User: The target is the Stage 0 sporulation protein A homolog from Bacillota, possibly just one domain of it, and the binder is an antibody Fv. How does the starting design sit on it?

Target: MSIVKKLVDVMNGSIEVETELGKETKFTLVLQHKVADNNLFLTKTDMSLVDEQQILQGKHVLLAEDNDLNAEIAITILEDMGLIVECIEDGIQCVTKMEQMPAKSYDLILMDVQMPHMDGYKATKTIRELSDEGKAHIPIVALTANAFEEDRKMAISKGMNDHIAKPIDVKKVEEVIISVLK

Starting design: VH: QVQLVESGGGVVRPGRSLRLSCAASGFKLRFVDMNWVRQAPGKGLEWVAYINRNGNQKYYRDSVKGRFTISRDDSKNTLYLQMNSLRTEDTAVYYCARGLPGFPYPYGGQSPMTVWGLGTTVTVSS VL: DIVMTQSPLSLSVTPGEPASISCRSSQSLQNSDGVNFLDWYLQKPGHSPQLLIYLVALRKSGVPDRFSGSGSGTEYTLKISRVEAEDVGVYYCMQGLTSSPTFGQGTKLEIK

Predicted complex (target, then binder):
């Protein structure tokens, strides 16, 4: 509710959600000049797709990426999914940020494993060792150079939840993030 | 290479106008908040103006409100500072500076200025 | 505006020795989430400013680990564990809590 409502409020609109367990979900959005065409024609199939997208809406992602072009690609893809992206540059910053911020400040970490100073695997180990359980169990998804199953197994063995190969692909990113946030 | 290059500085008399430009390369301006910071000769740093990445939030130091306008043209990858009714106390080197990509602080507060330009000198003298 | 006061305004350090710079704010830089919005910049002679540390303790990538920051509320400290010749310049703290960021006066660091 929080980030979608905030974005709609910035557009001088409103959002209402009607939902029932095991039944259709109804979204009603009111936006200036664009509301009527899309909101009036949502179908049952469209409502099921909207339910999956609700997992992503307003979730806060901490992105550890030192390359500006890679960060721009990731921000574009993630923001289009309704995510909020905060960037940091390396594993040391990631660990320090998790130590400083309250639990639940972030829903997910996207961690480039090939960073200088402290690699993503070492940063993950340090985060998993935090005494605050809410911080220690945060979902962490590796950003790796290759899409091999060995890379995924390595990431999991180091305490991460899954991986995404670079260059990042919209369908794969969405699939992995929904899976990890469930 | 990530770089910011300012231009448009010069020597002008009080009451005149200048427009500063800041050209960005190696990254796209639309991903970052932008600032102008100035430094009078022999003095410290002084923040001047801010514009968020969406362009819908602008802040100014009190001494320049109503005289200076920050703007961005993301299609040209360029930041601007329009400086009207210039005063001698506006004499400084002007730097543009960018923030972290994305939405670095959704709970409020300002991004740190992670990359700075080379600076352009504005001299206002009678 | 929040007034940022640095101490000392100038220091001269023997290479290899530690240095410490204090920054005090006229009001707390901590927001309702407990985040302290204090950054540190260095301006080397003849150069543009550069970010060293942000949010008190996050070291910018490429900044040596001999630089560290600490503090909360109204009191903050930048420490250099072993000063090197390349560390010469003017150090500024800056608050980013409000929509009108403010810098300290600067601390000039010189080598003896």
């Amino acid at each position: 509710m929080s980030i979608v409502k905030k974005l709609v409020d910035v557009m001088n609109g409103s959002i209402e959600v009607e939902t029932e367990l095991g039944k259709e979900t109804k979204f009603t959005l009111v936006l200036q000049h664009k509301v009527a065409d899309n909101n009036l024609f949502l179908t049952k199939t469209d409502m099921s797709l909207v339910d999956e997208q609700q997992i992503l809406q307003g979730k806060h992602v901490l992105l550890a990426e030192d390359n500006d072009l890679n960060a721009e690609i990731a921000i574009t893809i993630l923001e289009d999914m309704g995510l909020i992206v905060e960037c940091i540059e390396d594993g040391i910053q990631c660990v320090t940020k998790m130590e400083q911020m309250p639990a639940k400040s972030y829903d997910l970490i996207l961690m480039d494993v090939q960073m200088p100073h402290m690699d993503g695997y070492k940063a993950t180990k340090t985060i998993r060792e935090l005494s605050d359980e809410g911080k220690a169990h945060i979902p962490i998804v590796a950003l790796t150079a290759n899409a091999f199953e060995e890379d995924r197994k390595m990431a999991i063995s180091k305490g991460m939840n899954d991986h995404i190969a670079k260059p990042i692909d919209v369908k794969k990113v969405e699939e992995v993030i929904i899976s990890v946030l469930k | 290479q990530v770089q910011l290059v300012e231009s448009g500085g010069g020597v002008v008399r009080p009451g005149r106008s200048l427009r500063l430009s800041c050209a960005a390369s190696g990254f796209k301006l639309r991903f970052v908040d932008m600032n102008w910071v100035r430094q009078a000769p022999g003095k410290g740093l002084e923040w001047v103006a801010y514009i968020n990445r969406n362009g819908n939030q602008k802040y100014y130091r009190d001494s320049v409100k109503g005289r200076f306008t920050i703007s961005r043209d993301d299609s040209k990858n360029t930041l601007y500072l329009q400086m009207n009714s210039l005063r001698t106390e506006d004499t400084a080197v002007y730097y543009c500076a960018r923030g972290l990509p994305g939405f670095p602080y959704p709970y409020g507060g300002q991004s740190p200025m992670t990359v700075w330009g080379l600076g352009t000198t504005v001299t206002v003298s009678s | 505006d929040i007034v940022m006061t640095q101490s000392p305004l100038s220091l001269s350090v023997t290479p290899g020795e530690p240095a410490s710079i204090s920054c005090r704010s006229s009001q707390s830089l901590q927001n309702s989430d407990g985040v302290n919005f204090l950054d540190w910049y260095l301006q080397k002679p003849g150069h543009s400013p550069q970010l060293l540390i942000y949010l008190v303790a996050l070291r910018k990538s490429g900044v040596p680990d001999r630089f560290s920051g600490s503090g909360s509320g109204t009191e903050y400290t930048l420490k250099i564990s072993r000063v090197e010749a390349e560390d010469v310049g003017v150090y500024y703290c800056m608050q980013g809590l409000t929509s009108s960021p403010t810098f300290g006066q600067g601390t000039k660091l010189e080598i003896k």

Expert: All structures and binding outcomes here are computed rather than measured. Numbering is sequential along each chain, with no antibody scheme.

The heavy-chain loops meet a target helix carrying Asp68, Glu72, Ile75 and Glu79, and CDR-H3 also lies against the target strand from Ile84 to Cys87. Light-chain CDR-L2 covers target Glu89 and a second helix around Gln93. This design is the reference until a variant outranks it.

User: Is the target predicted to be bound less tightly after light-chain Leu58Gln?

Expert: Yes, far less tightly in the prediction. Leu58, in CDR-L2, rests against Gln93, Thr96 and Lys97 on the target helix. With glutamine there is no reliable model of the complex. Those polar target residues also expose hydrocarbon surfaces, which may suit a nonpolar partner better than an amide.

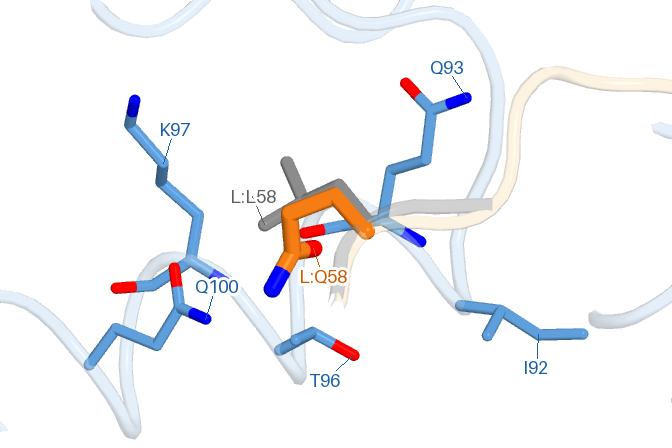
Light-chain Leu58Gln is overlaid on the reference pose, with the old side chain gray, the new one orange, and target Ile92, Gln93, Thr96, Lys97 and Gln100 blue. Throughout, dashed lines are the polar contacts of just the one model drawn; only those that persist from model to model count as bonds in the text.

User: With light-chain Lys60Phe, would the modelled binder hold on more firmly?

Expert: No, it is expected to hold far less firmly. This CDR-L2 lysine lies against target Glu89 and forms a salt bridge with it. The variant cannot be placed with confidence, but phenylalanine has no charge to offer, so losing that pairing is a plausible cause.

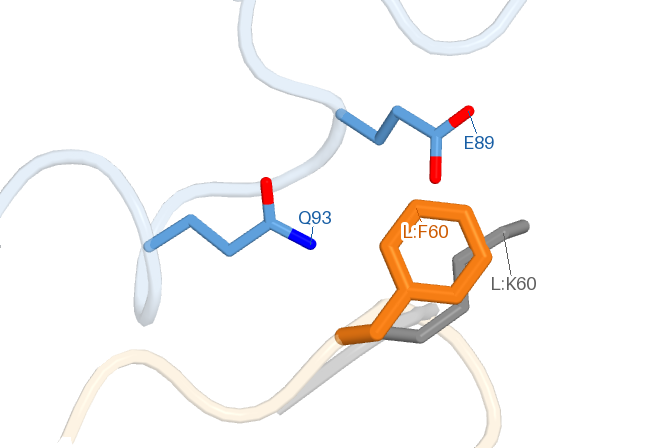
Light-chain Lys60Phe is shown with target Glu89 and Gln93.

User: Quick check on heavy-chain Arg53Lys and Gly102Pro with light-chain Val35Glu: predicted gain, loss, or wash?

Expert: A large predicted loss. In the reference, heavy-chain Arg53 in CDR-H2 makes a salt bridge with target Glu79, heavy-chain Gly102 in CDR-H3 grazes target Ile75, Glu79 and Val85, and light-chain Val35 in CDR-L1 leans on target Met101. Lysine shortens the reach, proline restricts the backbone, and glutamate brings charge to a nonpolar contact. Any could matter, but they come together and yield no dependable structure.

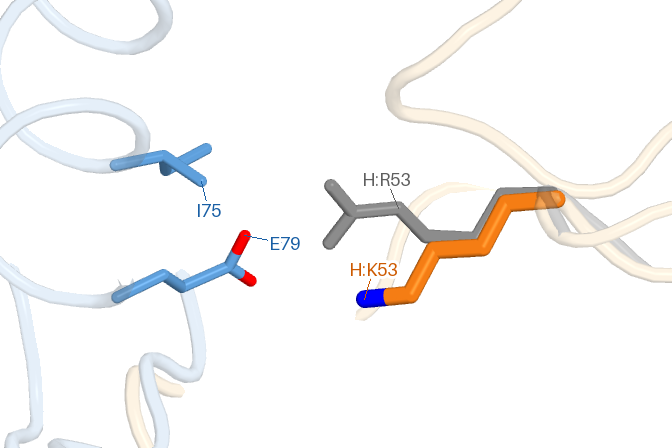
Heavy-chain Arg53Lys is overlaid on the reference pose near target Ile75 and Glu79.

User: Does heavy-chain Phe103Ile reduce computed binding?

Expert: No, it increases computed binding, and this variant becomes the reference. Either residue at this CDR-H3 position sits against target Ile84 and makes a backbone-to-backbone hydrogen bond with target Val85. The unchanged contacts do not explain the gain, though a smaller side chain may fit more easily beside the strand.

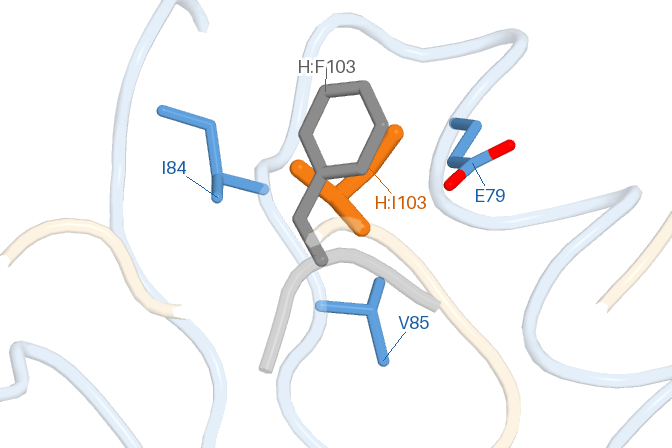
Heavy-chain Phe103Ile is shown with target Glu79, Ile84 and Val85.

User: If we swap in heavy-chain Ile103Ser, is the binder expected to hold on any differently?

Expert: Not really; the predicted hold is about the same, and the reference keeps isoleucine. Serine gives up the contact with target Ile84 but retains the backbone bond to target Val85. That suggests the backbone pairing matters more here than side-chain bulk.

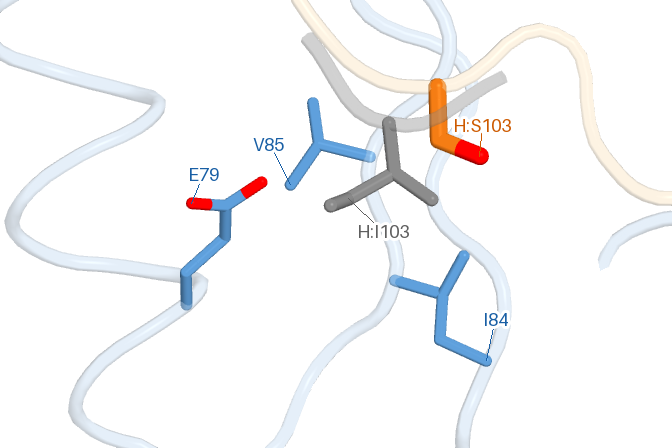
Heavy-chain Ile103Ser is shown with target Glu79, Ile84 and Val85.

User: Is predicted binding diminished in the heavy-chain Phe31Leu variant?

Expert: Yes, the prediction has it greatly diminished. Phe31 in CDR-H1 spans target Glu72 and Ile75, whereas leucine reaches only Glu72. Nearby, heavy-chain Phe27 loses contact with target Asp68, and heavy-chain Lys28 loses its backbone hydrogen bond to target Glu72. The broad ring probably helps seat the whole loop on the helix.

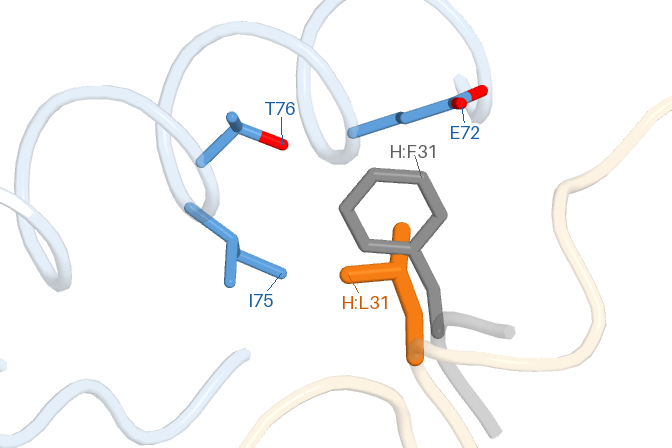
Heavy-chain Phe31Leu is shown with target Glu72, Ile75 and Thr76.

User: Will the modelled target be bound less tightly after heavy-chain Phe27Ile and Pro106Ala with light-chain Arg59Ala?

Expert: Yes, far less tightly, as computed. In the reference, heavy-chain Phe27 in CDR-H1 touches target Asp68, heavy-chain Pro106 in CDR-H3 rests on target His60, and the backbone of light-chain Arg59 in CDR-L2 hydrogen-bonds to target Gln93. The variant has no trustworthy bound arrangement. Smaller side chains may cost packing or loop support, but no single replacement can be blamed.

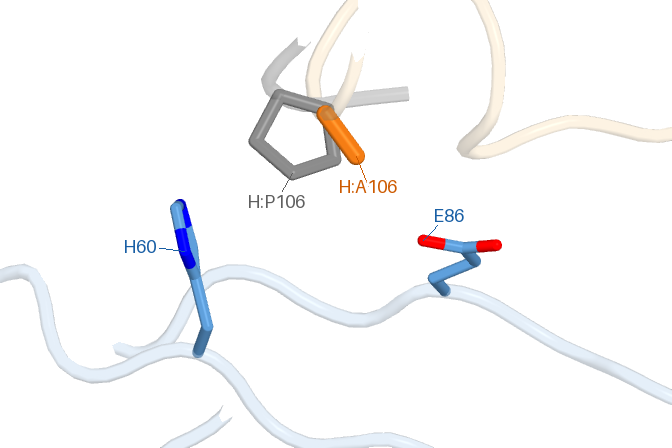
Heavy-chain Pro106Ala is overlaid on the reference pose near target His60 and Glu86.

User: Would light-chain Asp33Glu give a firmer predicted hold?

Expert: No, the predicted hold is about as firm as before. This CDR-L1 position only brushes target Pro102 with either residue. Glutamate keeps the charge, and its extra length finds no new partner.

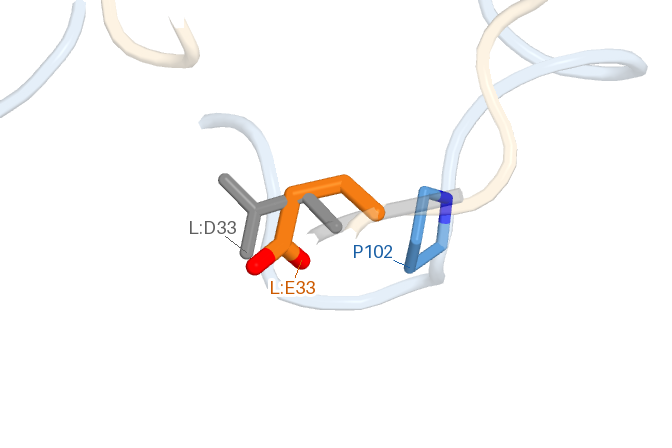
Light-chain Asp33Glu is shown with target Pro102.

User: And light-chain Ser99Gly: computed gain, loss, or wash?

Expert: A computed wash, so the reference stands. Neither residue at this CDR-L3 position keeps a lasting contact with the target, which fits the small effect of removing the serine side chain.

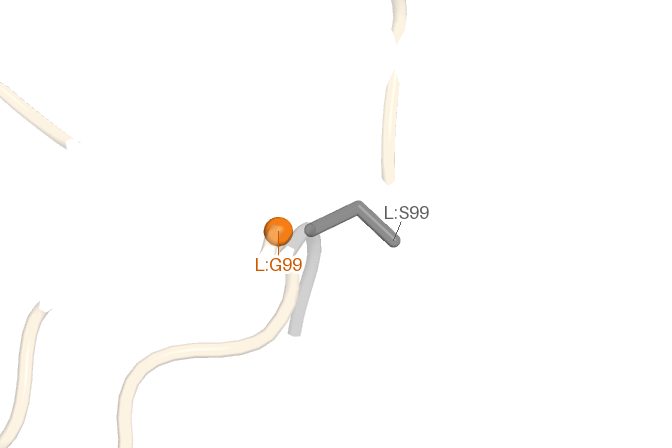
Light-chain Ser99Gly is shown with no target residue close enough to draw.

User: Do heavy-chain Lys28Gly and Ile103Ser with light-chain Leu58Ile reduce predicted binding?

Expert: No, they increase predicted binding, and all three enter the reference. Heavy-chain Gly28 in CDR-H1 gives up lysine's packing against target Glu72 but keeps the backbone hydrogen bond. Heavy-chain Ser103 again loses target Ile84 and keeps its bond to Val85. Light-chain Ile58, still nonpolar but differently branched, retains target Gln93, Thr96 and Lys97 and adds Gln100.

Elsewhere, heavy-chain Pro106 gains contact with target Ile84, while heavy-chain Phe27 leaves target Asp68 and light-chain Tyr54 stops packing against target Gln93. The serine replacement was neutral alone, which points toward the other two or the combination, but neither is isolated.

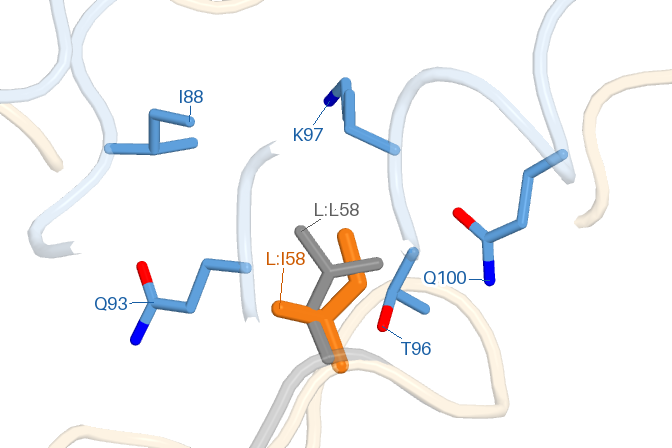
Light-chain Leu58Ile is shown with target Ile88, Gln93, Thr96, Lys97 and Gln100.

User: If we swap in heavy-chain Pro101Tyr, Pro106Asp and Tyr107Arg, does the modelled hold change?

Expert: Not really; the modelled hold is much the same, and these CDR-H3 replacements are not kept. Heavy-chain Pro101 contacts target Cys87; tyrosine keeps that, adds packing against target Asp68, Glu72 and Ile75, and hydrogen-bonds to both acids.

However, heavy-chain Pro106 rests on target His60 and Ile84, while aspartate merely skims His60. Heavy-chain Tyr107 lies against target His60 and Met101 and hydrogen-bonds to Lys97, while arginine only grazes target Met101 and Ser105. Gains and losses may cancel.

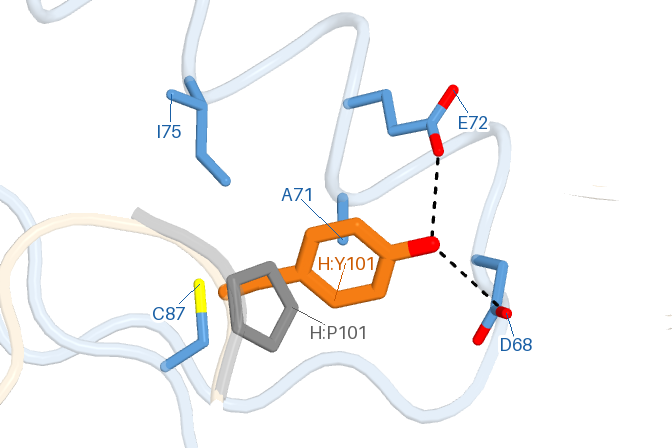
Heavy-chain Pro101Tyr is shown with target Asp68, Ala71, Glu72, Ile75 and Cys87.

User: Is computed binding diminished in the heavy-chain Arg53Ile variant?

Expert: Yes, computed binding is diminished. The CDR-H2 salt bridge to target Glu79 disappears, and isoleucine finds no stable contact. Heavy-chain Val2 and Phe27 pick up target Asp68, but heavy-chain Pro106, heavy-chain Tyr107 and light-chain Leu55 lose target Ile84, His60 and Lys97, respectively. A short nonpolar side chain seems a poor match for Glu79.

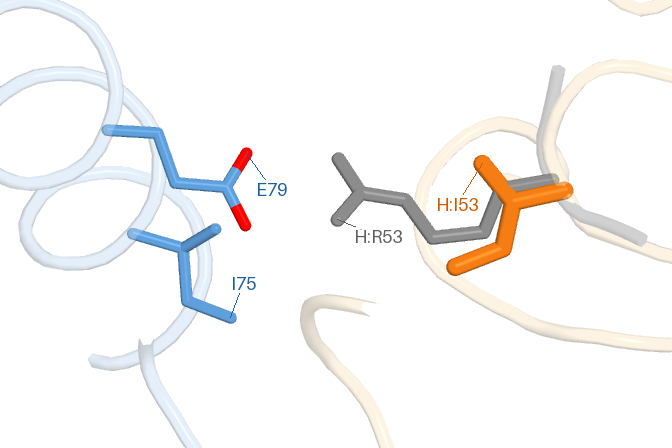
Heavy-chain Arg53Ile is shown with target Ile75 and Glu79.

User: Is the target expected to be bound less tightly after heavy-chain Arg53Gln?

Expert: Yes, far less tightly in the prediction. Glutamine also loses the bridge to target Glu79 and gains no steady partner. Heavy-chain Pro106 and Tyr107 again lose target Ile84 and His60, and light-chain Lys60 stops packing against target Glu89. Polarity apparently cannot replace arginine's charge and reach, although the contacts do not clearly explain why glutamine fares worse than isoleucine.

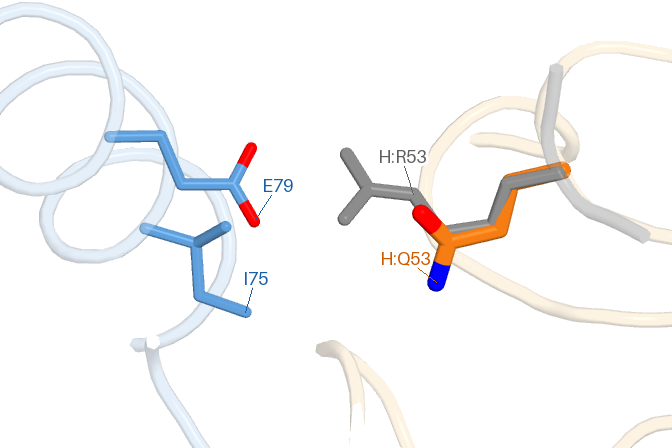
Heavy-chain Arg53Gln is shown with target Ile75 and Glu79.

User: With heavy-chain Gly28Asp, would the modelled binder hold on more firmly?

Expert: No, it is predicted to hold less firmly. The CDR-H1 backbone bond to target Glu72 survives, while heavy-chain Phe27 regains target Asp68 and heavy-chain Pro106 loses target Ile84. Unlike lysine or glycine, aspartate puts a negative charge beside an acidic helix, so repulsion is a reasonable inference.

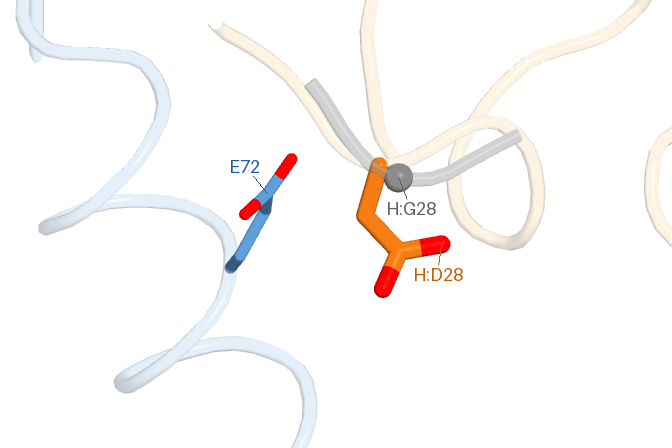
Heavy-chain Gly28Asp is shown with target Glu72.

User: Quick check on light-chain Arg59Lys: predicted gain, loss, or wash?

Expert: A predicted wash, so arginine stays. This CDR-L2 position bonds to target Gln93 through its backbone, and lysine preserves both that bond and the positive charge. Heavy-chain Val2 gains target Asp68 as heavy-chain Tyr107 loses target His60.

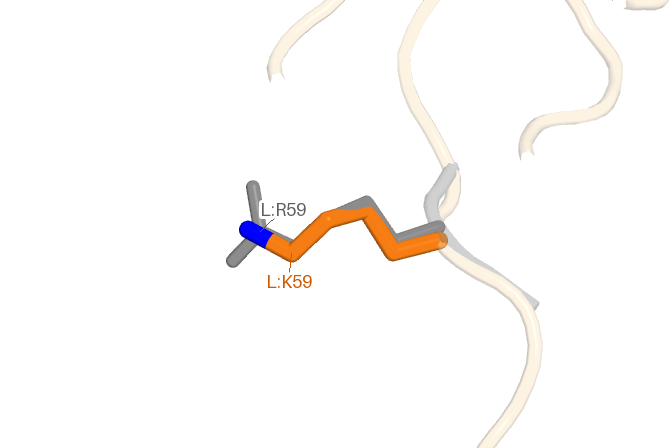
Light-chain Arg59Lys is shown with no target residue close enough to draw.

User: Does heavy-chain Leu100Pro reduce modelled binding?

Expert: No, it increases modelled binding, and the variant becomes the reference. Both residues only brush target Cys87; the differences lie mostly further along CDR-H3. Heavy-chain Ser103 adds a hydrogen bond to the backbone of target Val85, heavy-chain Tyr105 meets target Glu86, and heavy-chain Pro106 trades target Ile84 for target Ser105. Heavy-chain Tyr107 loses target His60, and light-chain Leu55 loses target Lys97. Proline restricts the backbone and may favor a loop shape that fits the strand.

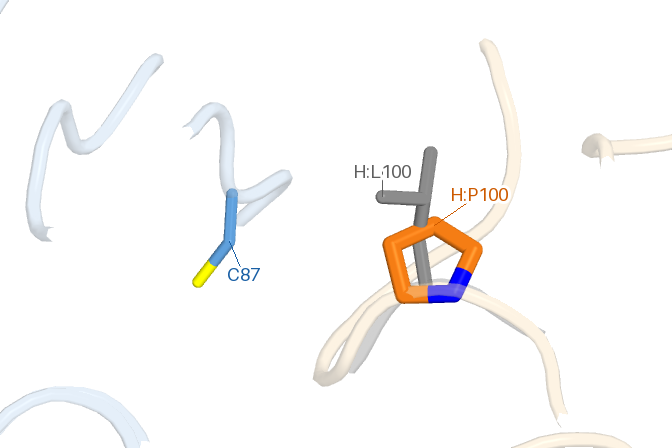
Heavy-chain Leu100Pro is shown with target Cys87.

User: Which design ranks best overall?

Expert: The current reference, carrying heavy-chain Lys28Gly, Leu100Pro and Phe103Ser and light-chain Leu58Ile. It is predicted to bind far better than the start, and its interface is modelled with confidence.

Final design: VH: QVQLVESGGGVVRPGRSLRLSCAASGFGLRFVDMNWVRQAPGKGLEWVAYINRNGNQKYYRDSVKGRFTISRDDSKNTLYLQMNSLRTEDTAVYYCARGPPGSPYPYGGQSPMTVWGLGTTVTVSS VL: DIVMTQSPLSLSVTPGEPASISCRSSQSLQNSDGVNFLDWYLQKPGHSPQLLIYLVAIRKSGVPDRFSGSGSGTEYTLKISRVEAEDVGVYYCMQGLTSSPTFGQGTKLEIK

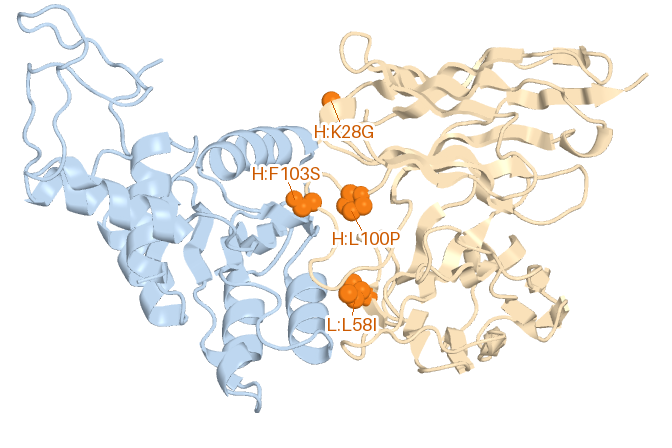
The whole final complex is shown with the target pale blue, the binder pale orange, and side chains that differ from the start as orange spheres.

User: What does this target want from a binder?

Expert: Along the acidic helix, the predictions favor a long positive side chain, heavy-chain Arg53, facing target Glu79, and an aromatic ring, heavy-chain Phe31, over target Glu72 and Ile75. Heavy-chain Arg98 also pairs with target Asp68, though no variant tests it. At heavy-chain position 28, glycine suffices for the backbone bond.

Along the strand, they favor proline at heavy-chain position 100 and a residue smaller than phenylalanine at 103, its backbone paired with target Val85. Heavy-chain Pro106 and Tyr107 extend the packing onto the target loop from Met101 to Tyr106. On the light chain, they favor a branched nonpolar residue at 58 against the second helix and lysine at 60 facing target Glu89.

The predictions argue against uncharged replacements at heavy-chain 53 or light-chain 60, leucine at heavy-chain 31, an acid at heavy-chain 28, and a polar amide at light-chain 58.